A leucine at the end of a helix, its greasy side chain available to a partner, marked this site on a bacterial GIY-YIG domain-containing protein. The binder was a nanobody, and all the structures and binding effects described here came from computation, with nothing measured.

The target's sequence: MEYYVYIIYNEVHDKYYIGQTYSLEKRITEHNLGLSKYTSKYIGGWKMIYSEKFQTREDAMKRERFLKKQKSKNFYRKLANQFMGN

The starting nanobody: QVQLQESGGGLVQAGGSLRLSCAASGNIRNIIVMGWYRQAPGKEREFVAGIPSDGNTKYADSVKGRFTISRDNAKNTVYLQMNSLKPEDTAVYYCAVLQIISPLYFYFKLYWGQGTQVTVSS

Predicted starting complex, target first:
């Protein structure tokens, strides 16, 4: 089973959110519909700017924790640029 | 661009029913969810019901068992049947459509209707 760690960005509100899911399409759809507790304040406008696939939930959880600990827009922006620009 | 036009709002006594309609037109390709939101005075807009193209309908807990969402694909129209209405259901109801713009980058666009007023008197 595949697990994804992702970063979504809302350009209108300049907000980043980091999460983990087994389905990127389903989860990002929920964010855009306002059905995720942590992002429901901003309905719509969420775009995935980074994703990373893992074969185990344990590895995905470690990566998610690492990304959340950065708490830095500059870090997320640089990571996203490497992901999308390369 | 997607254009949305709601209809069916109005004034109704508590316990009554209303049926909302929303017709989508324009560039309607790749619509993955059609749904309804509402906004009461002084409150944030909230999800009411959604009908994904691929699966099960979703409802806010506050309307489960009372509201039913349905879809007519031939008319590109979504409906909200609202039964057992309560004064707390008073709000402007907005049709919304989520369109996938780029599946490769998971880029979606959410479109809104103009809204239709629903008022439930006690």

That leucine was Leu33, numbering each chain sequentially. The binder's Val33, Tyr37 and Leu98 gathered around it, and Tyr37 hydrogen-bonded to its backbone. The nanobody's long CDR3 loop lay along the same helix and reached a nearby strand. Each candidate was made from, and compared with, the best design so far, called the template.

The first candidate, L104R with Y107E, was predicted to be beneficial. Position 104 had no lasting target contact before or after, and Glu107 gave up the tyrosine's contact with the target's Lys47. An acid near a lysine might be favorable, but the contacts did not explain the gain. This became the template.

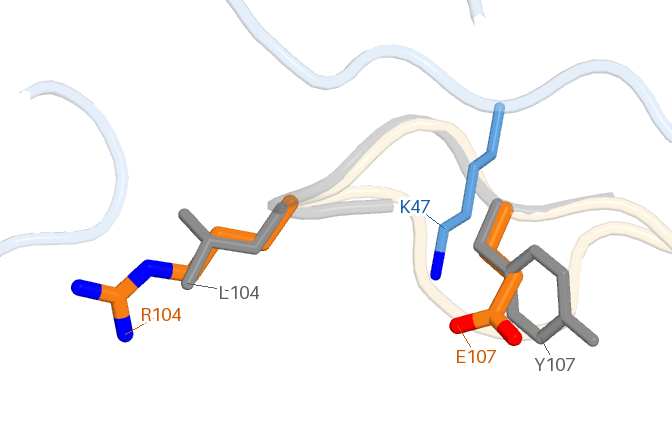
Y107E and L104R near the target's Lys47, with old side chains gray, new ones orange and target residues blue. These views use one predicted model apiece and draw its polar contacts as dashes; only those that persist from model to model count as bonds in the text.

F106S with L110S made predicted binding much weaker. Phe106 had rested against the target's Leu24, Glu25, Ile28 and Met48, and Leu110 against its Ile43 and Gly44. Small, polar serines probably could not cover these largely hydrophobic patches. No reliable binding arrangement emerged, and the template stayed.

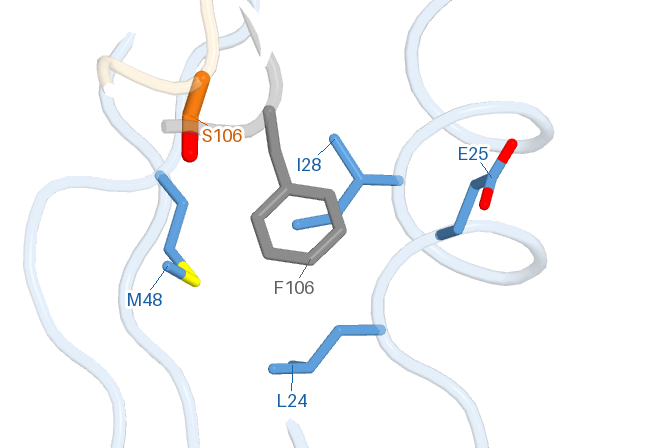
F106S overlaid on the template's pose, beside target residues Leu24, Glu25, Ile28 and Met48.

Y105E, F106R and F108L together were predicted to be strongly deleterious. Tyr105 had only grazed the target's Met48, while Phe108 had lain against its Ile28 and Asn32. Losing neighboring rings while bringing charge to a greasy patch was a plausible cause, though the new contacts could not be trusted.

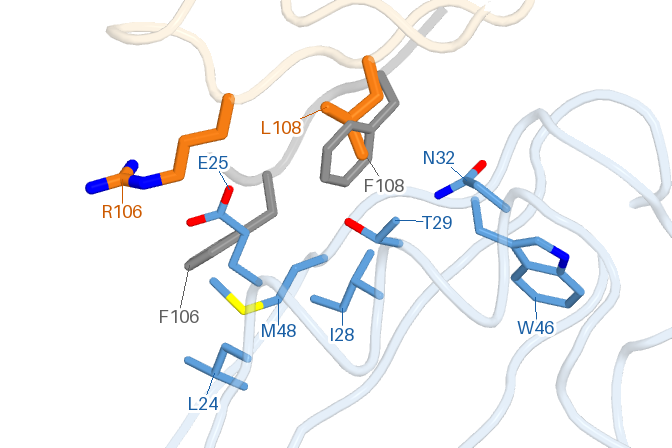
F106R and F108L on the template's pose, with target residues including Ile28, Asn32 and Met48.

With F106K, F108L and L110T, predicted binding was again far weaker. Lysine put a charge where Phe106 had met the target's Leu24 and Met48, and threonine offered less hydrocarbon to its Ile43. Any of the changes could have contributed.

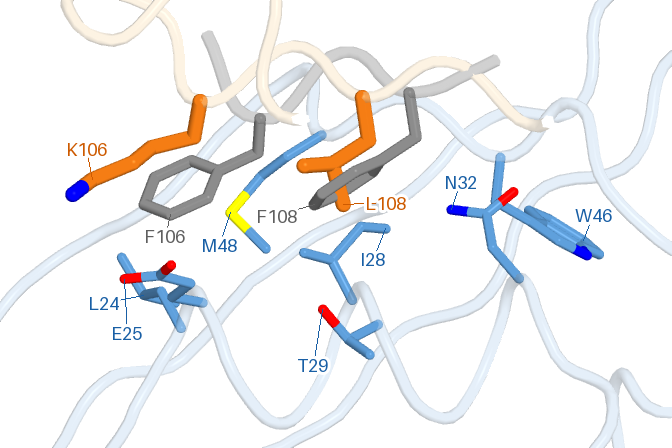
F106K and F108L among target residues including Leu24, Ile28, Asn32 and Met48.

The next candidate combined L98Y, F106R and L110I, and was predicted to be highly deleterious. Leu98 had fitted against the target's Thr29, Asn32 and Leu33, where tyrosine may have been too bulky. Position 110 stayed hydrophobic, but arginine at 106 was again a suspect.

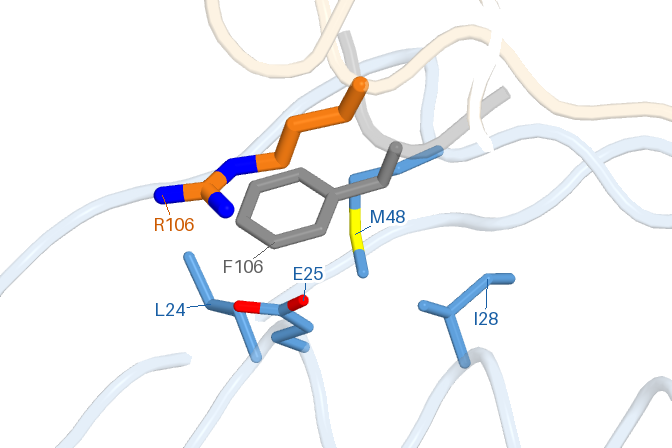
F106R beside the target's Leu24, Glu25, Ile28 and Met48.

V33I, K58T, Y105L and F108Y greatly weakened predicted binding. Phe106 remained, so that ring alone could not secure a convincing complex. Lys58 and Tyr105 had made only glancing contacts, which suggested crowding elsewhere, from an extra methyl against the target's Leu33 or a hydroxyl near its Ile28 and Asn32.

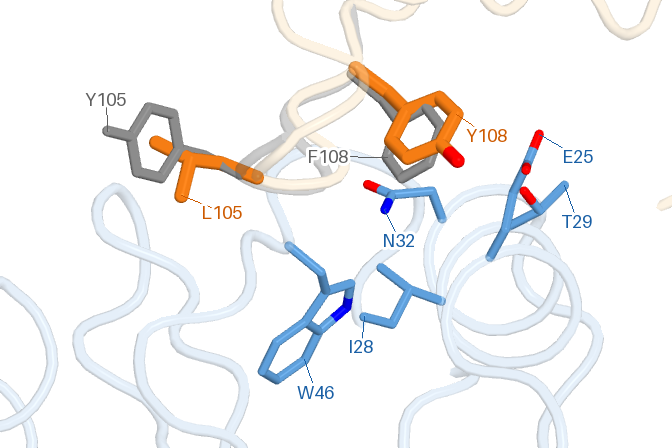
F108Y and Y105L superimposed on the template's pose, with target residues including Ile28, Asn32 and Trp46.

A candidate carrying V33S, Y105F and F106T was predicted to bind much more weakly. The binder's Val33 had touched the target's Leu33, and Phe106 the patch around its Ile28. Both became small hydroxyl-bearing residues, presumably poor partners for hydrocarbon.

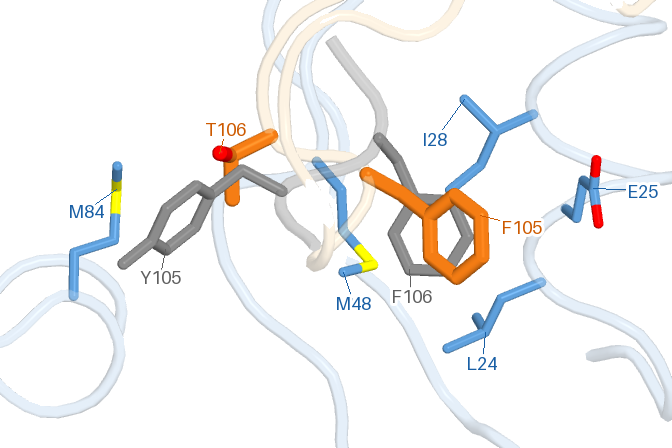
F106T and Y105F with target residues including Leu24, Ile28, Met48 and Met84.

V33M, F106M and L110Q were predicted to be strongly deleterious as a set. Methionine kept positions 33 and 106 hydrophobic, though with different shapes and more flexibility, while glutamine brought a polar amide to the position that had covered the target's Ile43. Shape or polarity might have been responsible.

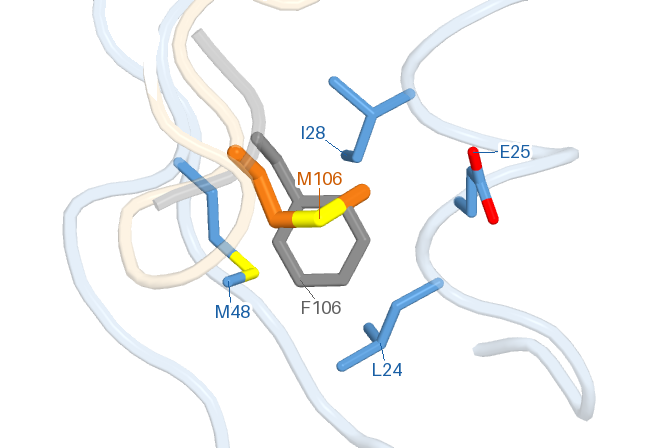
F106M next to target residues Leu24, Glu25, Ile28 and Met48.

Predicted binding was also far weaker with K58V, L98T and F106M. Threonine is shorter and more polar than the leucine that had spanned the target's Thr29, Asn32 and Leu33, so it may have left a gap. The methionine's own effect remained unresolved.

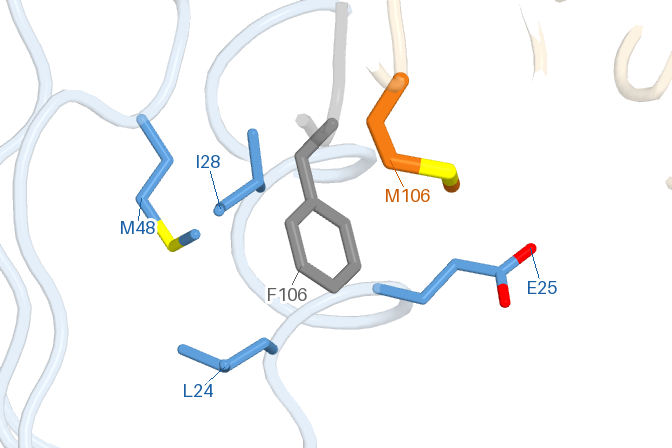
F106M placed on the template's pose, facing the target's Leu24, Glu25, Ile28 and Met48.

K58F, L98I, F106S and F108Y made up a candidate predicted to be highly deleterious. Serine again removed the ring that had met the target's Leu24 and Met48. That loss could have sufficed, so little could be learned about the subtler changes at 98 and 108.

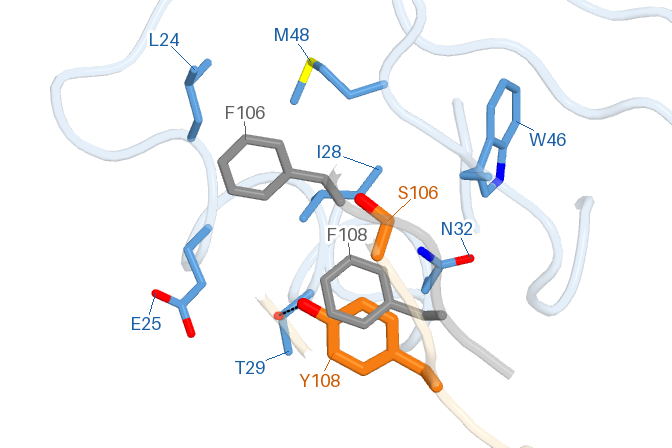
F108Y and F106S with target residues including Leu24, Ile28, Asn32 and Met48.

Combining V33T, L98Y, Y105I and F106D left predicted binding much weaker. The first two altered side chains that had cradled the target's Leu33. Aspartate at 106 would have faced both hydrocarbon and the like charge of the target's Glu25, probably an uncomfortable setting.

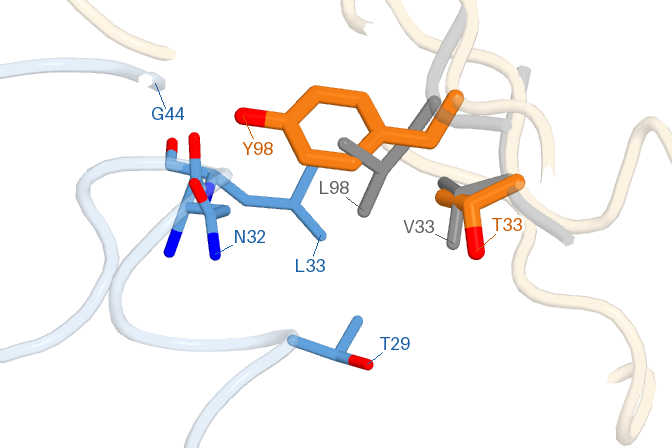
L98Y and V33T overlaid on the template's pose, near the target's Thr29, Asn32, Leu33 and Gly44.

The pair L98E and F108Y was predicted to be strongly deleterious. Leu98 and Phe108 had both touched the target's Asn32, and burying a charge and a hydroxyl there may have cost too much lost hydration. Like every candidate since the first, this one could not be placed reliably on the target and was dropped.

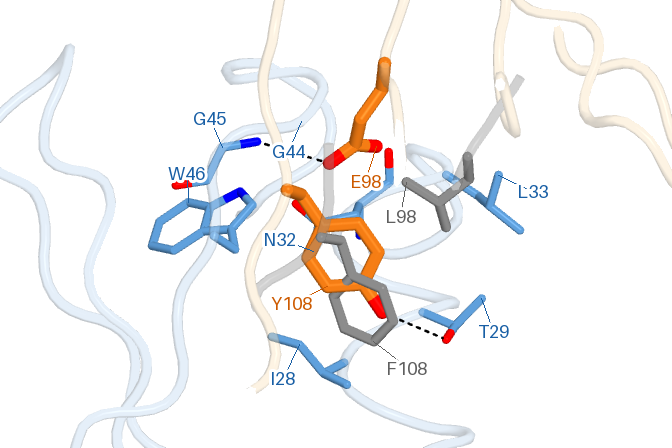
F108Y and L98E beside target residues including Ile28, Thr29, Asn32 and Leu33.

I32V, D54S and F106L made predicted binding stronger. Leu106 kept the phenylalanine's contacts with the target's Leu24, Glu25, Ile28 and Met48, so an aromatic ring was apparently unnecessary. Position 32 traded a faint contact with the target's Thr29 for one with Glu25, and position 54 still had no steady partner. Elsewhere, the binder's Glu107 gained a salt bridge to the target's Lys47. No single change could be credited, and all three entered the template.

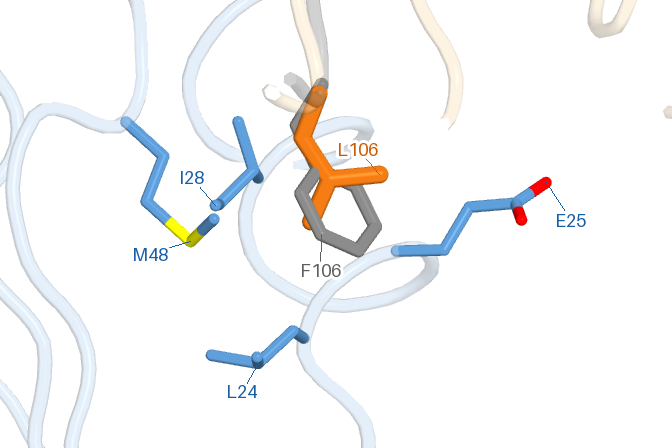
F106L against the target's Leu24, Glu25, Ile28 and Met48.

V33S, I100P, Y105D and E107D were predicted to be highly deleterious, leaving no dependable pose. Val33 and Tyr105 had touched the target's Leu33 and Met84, both unlikely partners for small polar groups. The shorter Asp107 might also have fallen short of the target's Lys47, and proline could have bent CDR3.

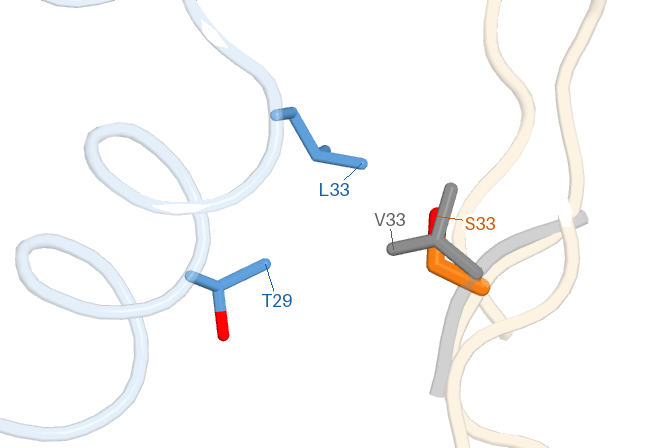
V33S on the template's pose, with target residues Thr29 and Leu33.

With V33G, L106Y, E107P and L110E, predicted binding became far weaker. Glycine removed the side chain facing the target's Leu33, proline removed the acid paired with its Lys47, and glutamate brought charge toward its Ile43. Amid so much change, tyrosine's fit at 106 could not be judged.

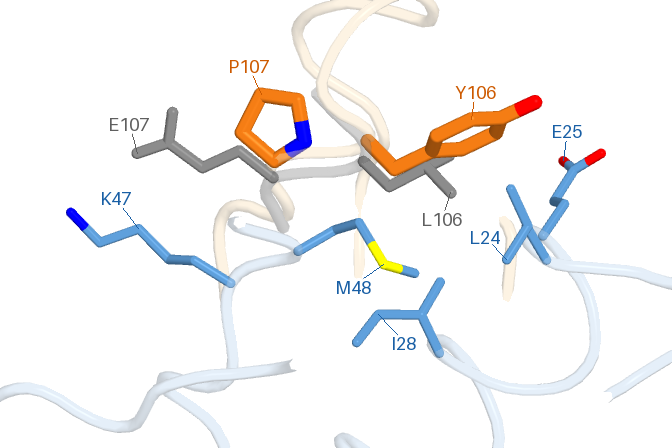
L106Y and E107P with target residues including Leu24, Ile28, Lys47 and Met48.

The candidate with V33E, I100P, Y105F and F108G was predicted to bind much more weakly and was set aside. Glycine erased the ring that had covered the target's Ile28 and Asn32, and glutamate would have put a charge against its Leu33. Proline and glycine may also have reshaped the loop.

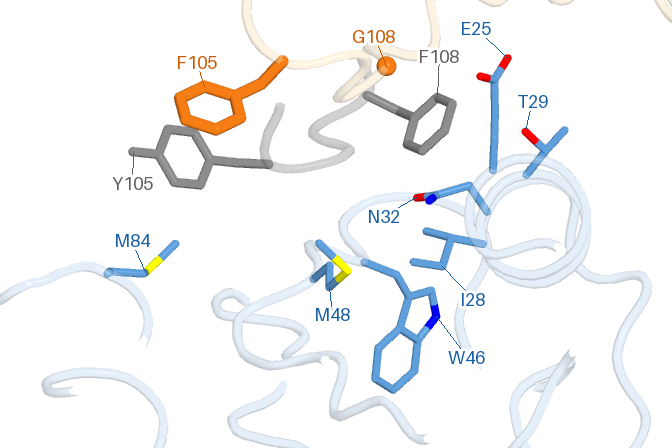
F108G and Y105F superimposed on the template's pose, with target residues including Ile28, Asn32 and Met84.

R29F, K58I, I100L and Y105W were predicted to be beneficial. Trp105 lay against the target's Phe83, whereas tyrosine had met Met84, and Ile58 kept the lysine's contact with the target's Leu35 without its charge. Position 29 still lacked a steady contact, and position 100 still only brushed the target's Glu25. Better hydrophobic matching at 58 and 105 was a reasonable but unproven explanation. All four changes were kept.

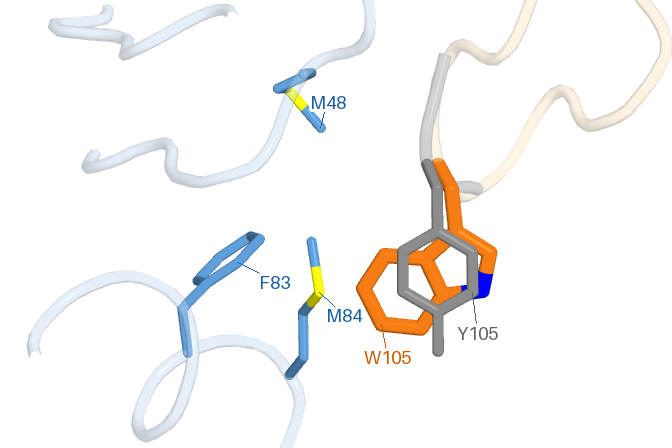
Y105W near the target's Met48, Phe83 and Met84.

That candidate was the best overall, with a confidently modelled interface and far stronger predicted binding than the start. It carried R29F, I32V, D54S, K58I, I100L, L104R, Y105W, F106L and Y107E.

Its sequence: QVQLQESGGGLVQAGGSLRLSCAASGNIFNIVVMGWYRQAPGKEREFVAGIPSSGNTIYADSVKGRFTISRDNAKNTVYLQMNSLKPEDTAVYYCAVLQLISPRWLEFKLYWGQGTQVTVSS

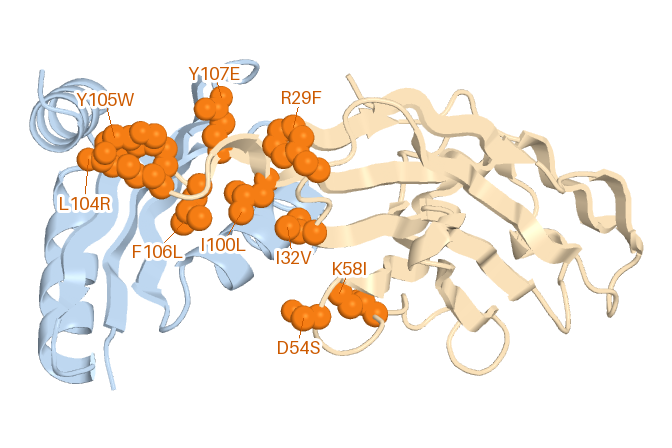
The final complex, with the target pale blue, the binder pale orange and side chains that differ from the start as orange spheres.

The predictions favored a binder that covered this target's hydrophobic patches with matching side chains. Around the target's Leu33, that meant Val33, Leu98 and the backbone hydrogen bond from Tyr37. The patch around its Ile28 suited leucine or phenylalanine at 106, alongside Phe108. Leu110 and Trp112 covered its Ile43, and Phe47 and Ile58 its Leu35. At the edge, the best design set Trp105 against the target's Phe83 and Glu107 beside its Lys47, although the salt bridge did not persist in the final model.

The predictions disfavored combinations that put charged, polar or tiny residues at binder positions 33, 98, 106, 108 or 110, and even some with conservative changes there. Because changes always came in groups, these were patterns and not rules for single residues. The favored designs kept the center hydrophobic and nearly intact, with most of their changes around the rim.